# One Nanobody, One Helical Face: A Walk Through the Mutants

The target was a hemerythrin-like metal-binding protein from Chlorobiales, possibly just one domain of it. Proteins of this family typically hold iron within a bundle of helices.

Target sequence: MGFALTPWSSDFENGIIWQDLQHRELVQAVHKLYGAIASKQDDSVIQSIIEFLHDYTKNHFDMEERYMEETHYPELLSHVERHKEFIDMLENFEAERVQSKYMANLSLCYDLNEWTLKHIRTYDRQLAIFLQNERGLAF

The binder was a nanobody, numbered straight along the chain.

Starting binder sequence: QVQLQESGGGLVQAGGSLRLSCAASGSVSGPNYLTWYRQAPGKQREWVATMFYGGFTEYASSVEGRFTLSRDNAKNTVYLQMNSLKPEDTAVYYCNLIDEPREYWGQGTQVTVSS

Every structure and every outcome in this talk was computed by a prediction model; nothing was tested at the bench.

The site was a helical surface on the target, mixing greasy and aromatic residues (Ile17, Trp18, Leu21, Phe52, Tyr56, Met63, Tyr67) with polar and charged ones (Gln22, Arg24, Glu25, Gln28, Asn59). All three binder loops reached it. CDR1 supplied Pro31 and Tyr33, CDR2 supplied residues 52 to 58, and CDR3 supplied Ile98 and Glu100.

Each mutant was compared with the current lead, and replaced it only if predicted to bind better.

## 1. I98F

We began in CDR3, where the binder's Ile98 packed against the target's Ile17 and Leu21. The swap put a larger, aromatic side chain there. The interface with the target after I98F was plausibly less stable, by a plain margin. The model gave no trustworthy placement for Phe98, so there were no new contacts to read. Perhaps the ring was too bulky for this spot.

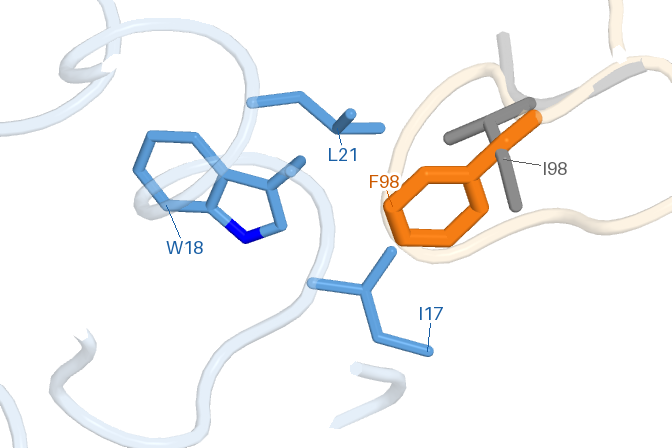
I98F laid onto the earlier pose, with the old side chain in gray, the new one in orange and the target's Ile17, Trp18 and Leu21 in blue. Each close-up shows one of several predicted models, with close polar atoms joined by dashes; only those that persist from model to model count as bonds in the text.

## 2. E58R

In CDR2, the binder's Glu58 formed a salt bridge with the target's Arg24 and a hydrogen bond with its Gln28. E58R reversed the charge. For this mutant, the model expected binding to fall, again plainly. No reliable arrangement emerged around Arg58. The likely reason is charge: an arginine facing the target's Arg24 would repel it.

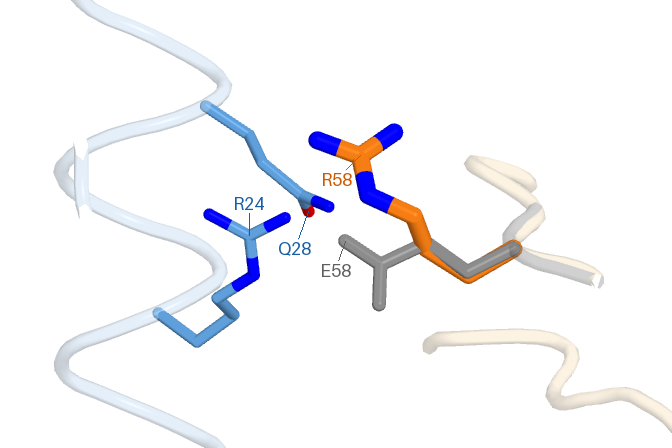
E58R laid onto the earlier pose, beside the target's Arg24 and Gln28.

## 3. Y53L

The binder's Tyr53 did two jobs: its backbone hydrogen-bonded to the target's Glu25, and it packed on the target's Tyr56. Y53L kept a greasy side chain but removed the ring. Our model estimated that Y53L diminished binding, to a clear degree. It left the contacts of Leu53 unresolved. Losing an aromatic partner for Tyr56 may have been the cost.

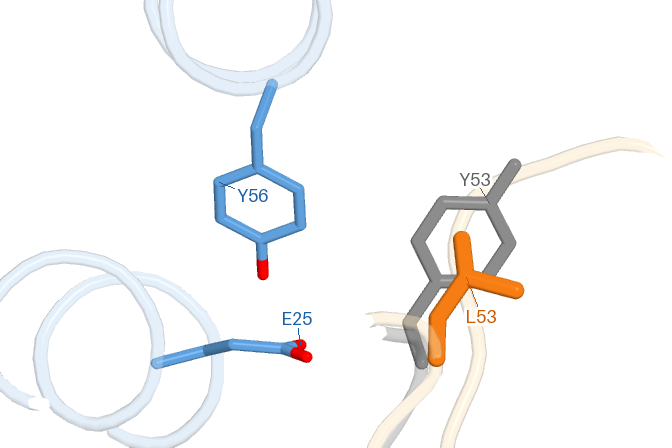
Y53L laid onto the earlier pose, with the target's Glu25 and Tyr56.

## 4. P31V

Next came CDR1, where the binder's Pro31 rested against the target's Tyr56. P31V traded the proline ring for a small branched side chain. Should the binder carry P31V, its affinity for the target was predicted to fall, clearly though not drastically. The model was unsure where Val31 would sit. Both residues are nonpolar, so greasiness alone doesn't explain the drop; the loss of proline's rigidity might.

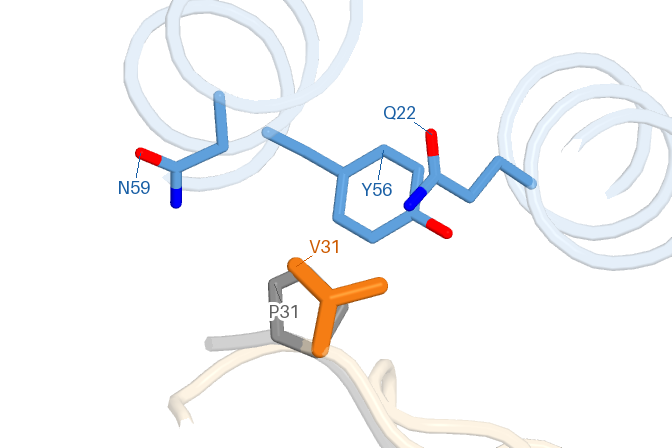
P31V laid onto the earlier pose, near the target's Gln22, Tyr56 and Asn59.

## 5. Y33R

Also in CDR1, the binder's Tyr33 packed on the target's Leu21 and Gln22 and hydrogen-bonded with its Tyr56. Y33R replaced the aromatic ring with a long, positively charged chain. With Y33R, the binder likely ranked below the current lead, by a plain margin. Arg33 had no dependable set of contacts. A charged group was probably a poor substitute for a ring beside Leu21.

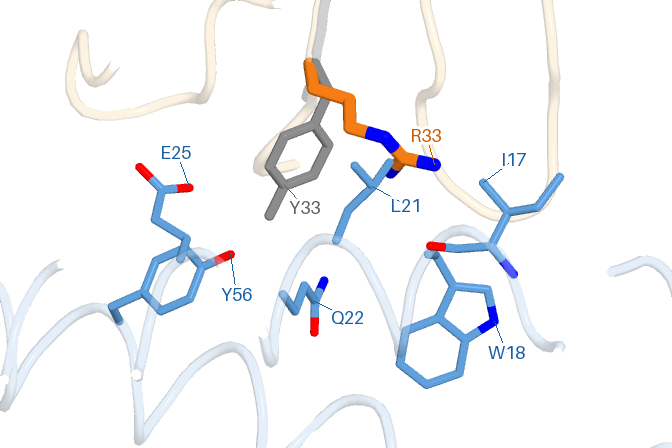
Y33R laid onto the earlier pose, with the target's Ile17, Trp18, Leu21, Gln22, Glu25 and Tyr56.

## 6. P31K

We returned to the binder's Pro31, still packed on the target's Tyr56, this time with a long, charged replacement. Introduced into the binder, P31K gave an affinity predicted to be compromised, plainly so. As with valine, the model could not place the new residue with confidence. Lysine's charge may have suited the Tyr56 contact poorly, but valine had fared worse than proline too, so charge cannot be the whole story.

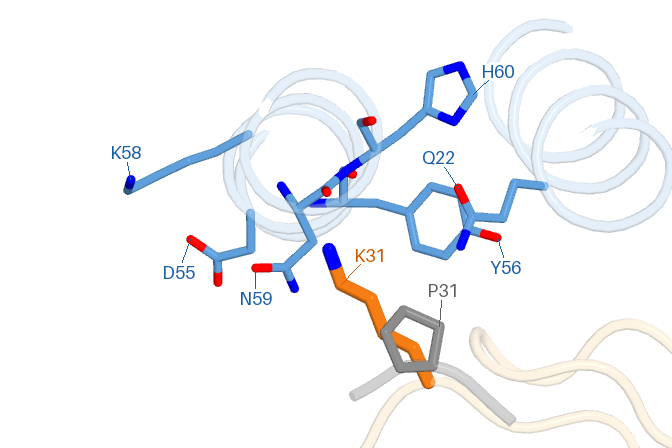
P31K laid onto the earlier pose, with the target's Gln22, Asp55, Tyr56, Lys58, Asn59 and His60.

## 7. I98L

Back in CDR3, the current lead still had Ile98 against the target's Ile17 and Leu21. I98L kept the size and greasiness and changed only the branching. The interface with the target after I98L was plausibly far more stable, and this mutant became the current lead. Leu98 now packed on the target's Trp18, while the binder's Glu58 lost its hydrogen bond to Gln28. Leucine's shape may have suited the Trp18 surface better, though one altered contact hardly accounts for so large a gain.

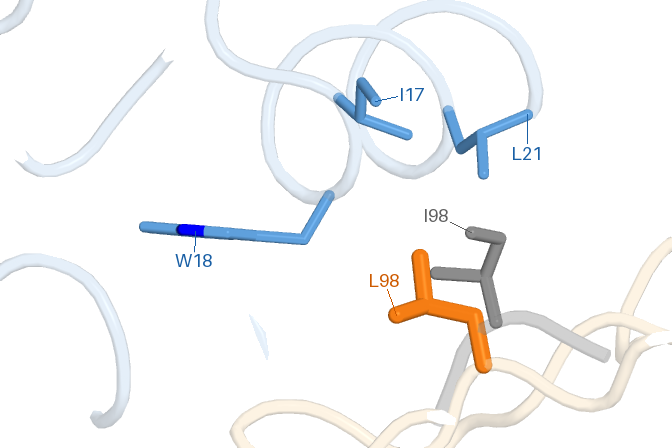
I98L beside the target's Ile17, Trp18 and Leu21.

## 8. P101I

With Leu98 carried forward, attention moved along CDR3 to the binder's Pro101, which only grazed the target's Tyr67. P101I exchanged the rigid ring for a flexible, branched side chain. For P101I, the model expected binding to fall a long way. It offered no firm position for Ile101. Since Pro101 had touched so little, the harm may have come through the loop's shape rather than a lost contact.

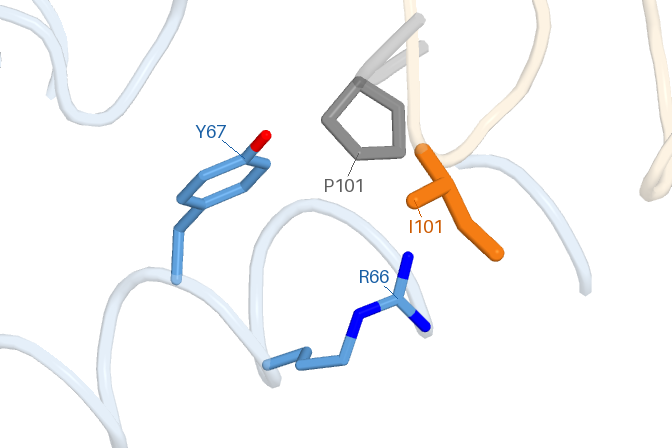
P101I near the target's Arg66 and Tyr67.

## 9. Y53N

The binder's Tyr53 came up again, with its backbone hydrogen bond to the target's Glu25 and its packing on Tyr56. Y53N put a small polar side chain in place of the ring. Our model estimated that Y53N sharply diminished binding. Asn53 could not be placed reliably. Like leucine before it, asparagine had no aromatic ring to offer Tyr56, which is a plausible reason for the drop.

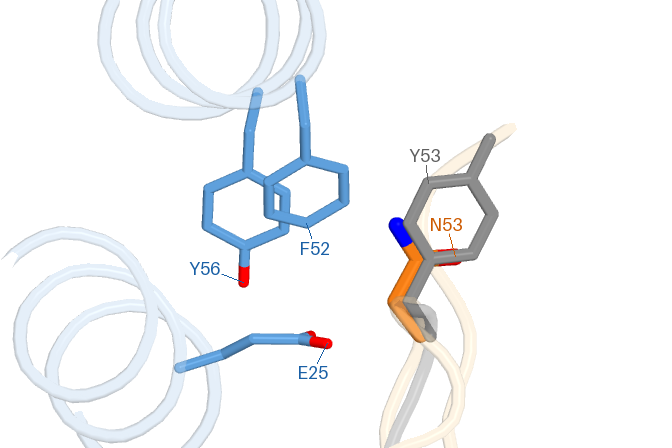
Y53N laid onto the earlier pose, with the target's Glu25, Phe52 and Tyr56.

## 10. G54A

Next door, the binder's Gly54 gave a backbone hydrogen bond to the target's Glu25. G54A added a single methyl group. Should the binder carry G54A, its affinity was predicted to fall, by a plain margin. Yet the backbone bond survived, Ala54 packed on the target's Glu25 and Phe52, and the binder's Tyr53 gained Phe52 as well. More contact, then, but a worse prediction, and the contacts don't say why.

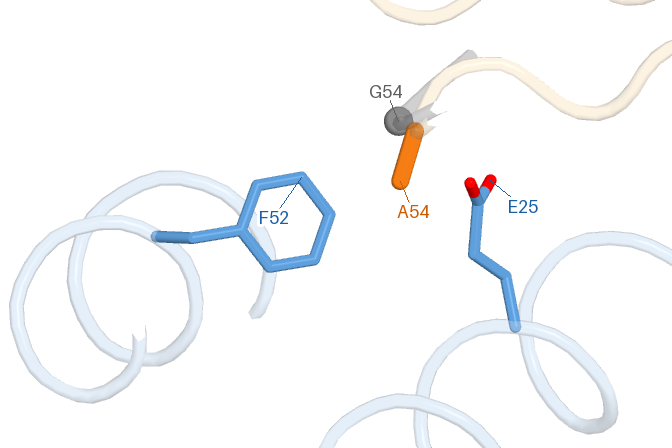
G54A beside the target's Glu25 and Phe52.

## 11. F56I

Further along CDR2, the binder's Phe56 packed on the target's Gln28. F56I removed another aromatic ring but kept the residue greasy. With F56I, the binder likely ranked below the current lead, again plainly. Here the model moved the binder to a different pose, with Ile56 on the target's Ile129, away from the original site. The ring may have helped to hold the original pose, but a shift this broad is hard to pin on one contact.

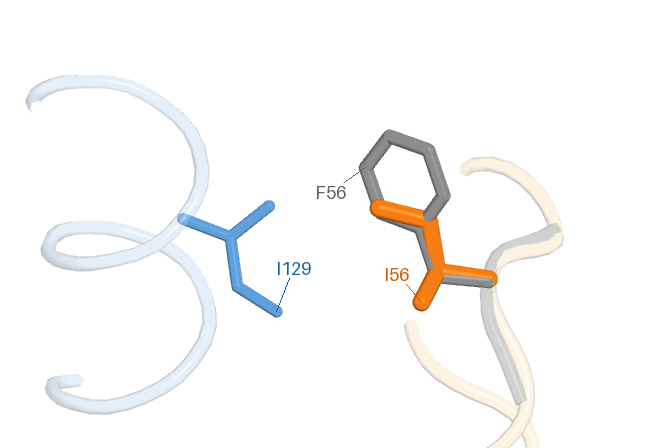
F56I in its new pose, with the old binder laid over it and the target's Ile129 shown.

## 12. Y33W

In the current lead, the binder's Tyr33 packed on the target's Leu21 and Gln22 and hydrogen-bonded with both Glu25 and Tyr56. Y33W kept an aromatic residue but made it larger. Introduced into the binder, Y33W gave an affinity predicted to be badly compromised. No clear placement came back for Trp33. Size is the natural suspect, as the aromatic character was preserved.

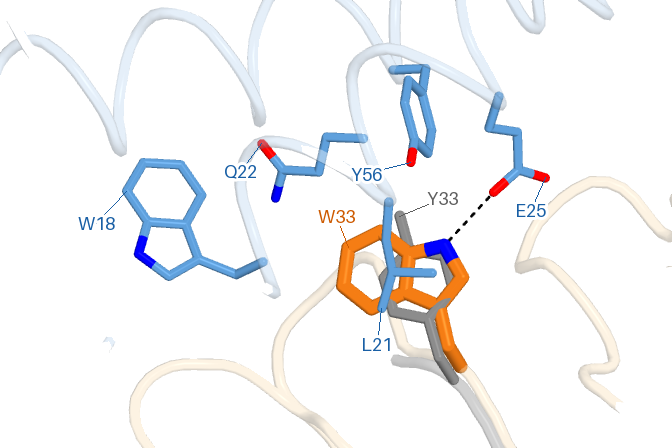
Y33W among the target's Trp18, Leu21, Gln22, Glu25 and Tyr56.

## 13. F52Y

The binder's Phe52 lay in CDR2 against the target's Leu21, Arg24 and Glu25. F52Y kept the ring and added one hydroxyl. The interface with the target after F52Y was plausibly much more stable, and Tyr52 joined Leu98 in the current lead. Tyr52 touched the same three target residues, while the binder's Pro31 lost its packing on Tyr56. The polar hydroxyl may have suited the charged neighbors, but the listed contacts don't explain the gain.

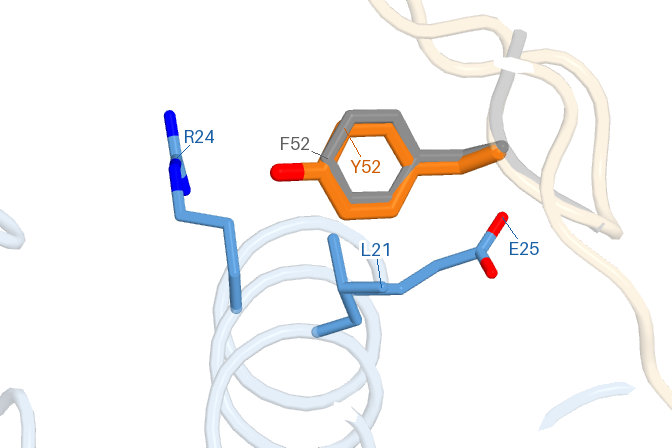
F52Y with the target's Leu21, Arg24 and Glu25.

## 14. Y53W

The binder's Tyr53 still combined its backbone bond to the target's Glu25 with packing on Tyr56. Y53W offered a bigger ring. For Y53W, the model expected binding to hold about steady, so the current lead stayed. Trp53 kept both interactions and added packing on Asn59. The binder's Gly55 gained a backbone hydrogen bond to Glu25, and its Phe56 packed there too. An aromatic residue seemed to suffice here; the extra contacts brought no predicted gain.

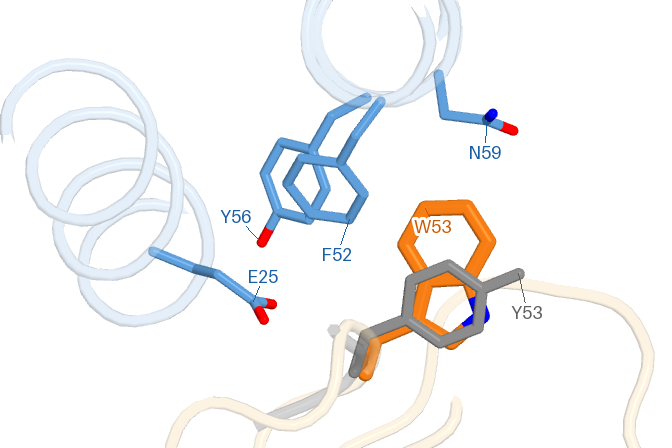
Y53W with the target's Glu25, Phe52, Tyr56 and Asn59.

## 15. E100G

In CDR3, the binder's Glu100 packed on the target's Trp18 and Met63 and hydrogen-bonded with its Tyr67. E100G took away the whole side chain. Our model estimated that E100G diminished binding, plainly. Gly100 only skimmed Trp18 and Met63, and the bond to Tyr67 was gone, although the binder's Tyr33 picked up one to Glu25. Glycine simply had no side chain with which to fill the space.

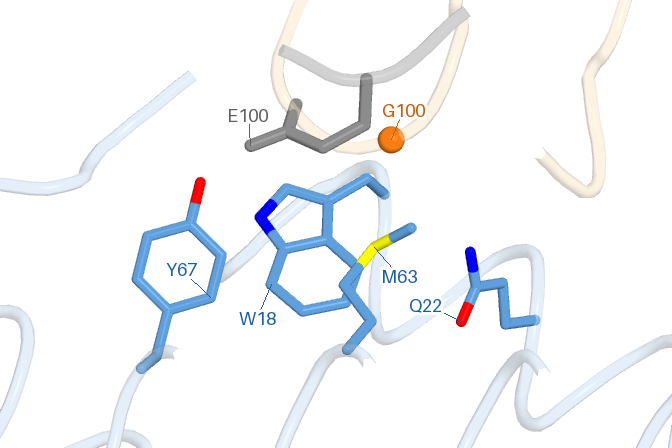
E100G near the target's Trp18, Gln22, Met63 and Tyr67.

## 16. P101I

This swap had been seen before, but now the current lead also carried Tyr52. The binder's Pro101 still made only slight contact with the target's Tyr67. Should the binder carry P101I, its affinity was predicted to fall, plainly this time. Ile101 held no lasting contact, and the neighboring Glu100 lost its packing on Trp18 and its hydrogen bond to Tyr67. That fits the idea that Pro101 helps to shape the loop around Glu100.

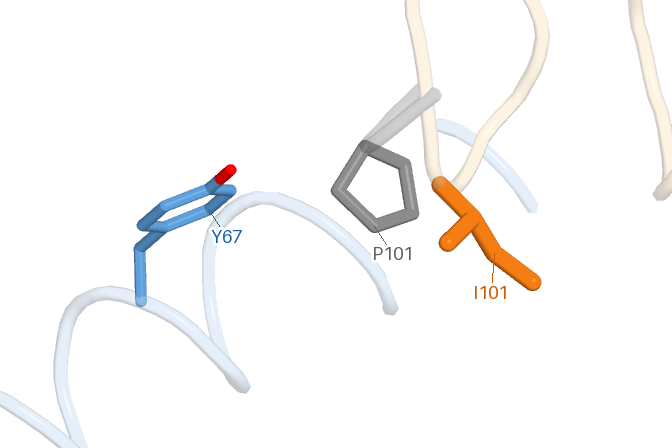
P101I, in the lead carrying Tyr52, beside the target's Tyr67.

## 17. Y33F

The binder's Tyr33 packed on the target's Leu21 and Gln22 and hydrogen-bonded with Tyr56. Y33F removed just the hydroxyl. With Y33F, the binder likely ranked above the current lead, by a clear margin, and Phe33 was carried forward. It kept the packing on Leu21 and Gln22 and gave up the bond to Tyr56, while the binder's Pro31 packed on Tyr56 again. A nonpolar ring of this size probably suited Leu21 well enough to offset the lost bond.

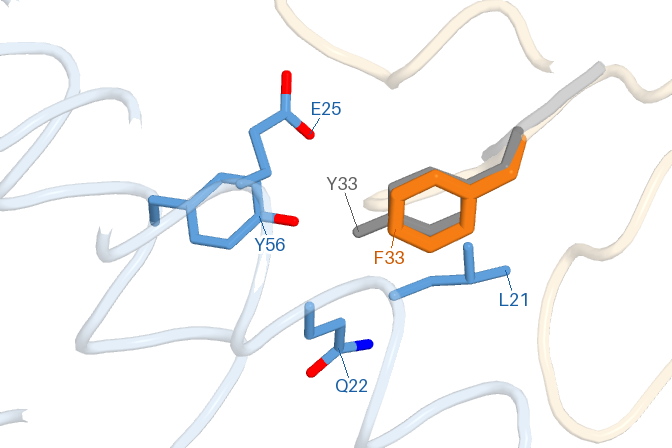
Y33F with the target's Leu21, Gln22, Glu25 and Tyr56.

## 18. E100W

The binder's Glu100 now packed on the target's Trp18, Met63 and Tyr67, with a hydrogen bond to Tyr67. E100W replaced a charged side chain with a large aromatic one. Introduced into the binder, E100W gave an affinity predicted to be conserved, and the current lead was kept. Trp100 held on to Trp18, Met63 and the Tyr67 bond, and reached Ala138 and Phe139. A large ring could evidently stand in for the acid in the model, without improving on it.

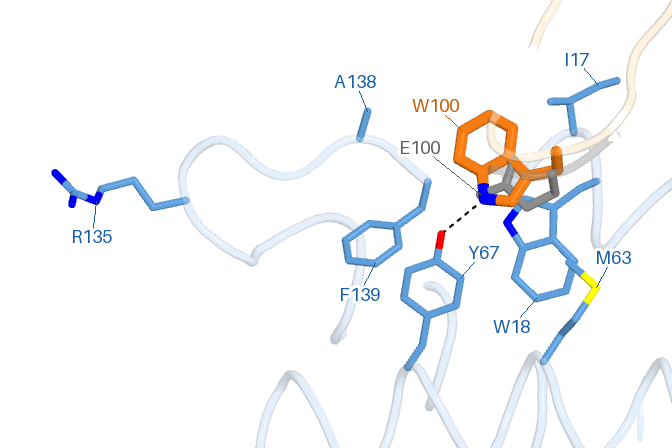
E100W among the target's Ile17, Trp18, Met63, Tyr67, Arg135, Ala138 and Phe139.

## The design that came out on top

The best design of the series was the Y33F mutant, which also carried I98L and F52Y. It was predicted to bind far better than the starting binder, with a confidently modelled interface.

Final binder sequence: QVQLQESGGGLVQAGGSLRLSCAASGSVSGPNFLTWYRQAPGKQREWVATMYYGGFTEYASSVEGRFTLSRDNAKNTVYLQMNSLKPEDTAVYYCNLLDEPREYWGQGTQVTVSS

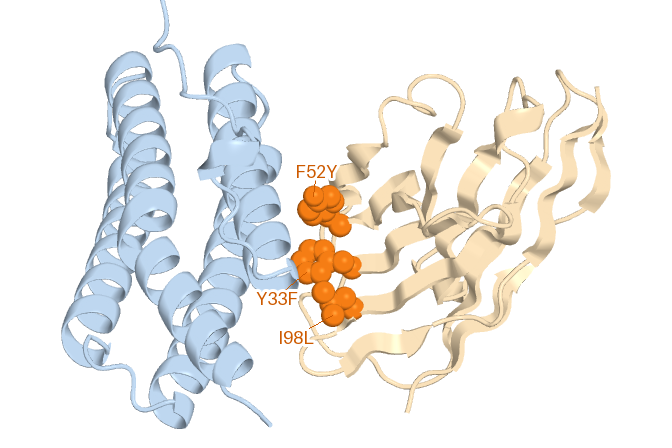
The whole final complex, with the target in pale blue, the binder in pale orange and the side chains that differ from the start as orange spheres.

## What this target wants from a binder

The predictions favored a compact, mostly nonpolar and aromatic surface, with acidic side chains at a few points. At position 98, near the target's Ile17 and Trp18, leucine did far better than isoleucine, and phenylalanine did worse. At 33, against Leu21 and Gln22, phenylalanine led; tyrosine was acceptable, while arginine and the larger tryptophan were not. At 52, tyrosine was strongly preferred to phenylalanine, for reasons the contacts left open.

Position 53 called for an aromatic ring over Tyr56: tyrosine and tryptophan came out about level, while leucine and asparagine fell short. Phenylalanine at 56 was favored over isoleucine, on one trial. At 58, an acid facing the target's Arg24 looked right, and reversing its charge looked costly. Position 100 needed a side chain with some reach, either glutamate or tryptophan, to meet Trp18, Met63 and Tyr67; glycine left that area nearly empty.

Some positions seemed to matter for backbone shape as much as for contact. The predictions favored keeping proline at 31 and 101 and glycine at 54, though shape is an inference there, and alanine at 54 was the only change tried. The swaps to avoid were extra bulk at 33 or 98, positive charge at 31, 33 or 58, and loss of the ring at 53. More contacts did not guarantee a better prediction, as G54A and Y53W both showed. Each swap was judged singly, against the lead of its moment, so its effect could differ in another background, and whether any of these designs truly binds remains to be tested.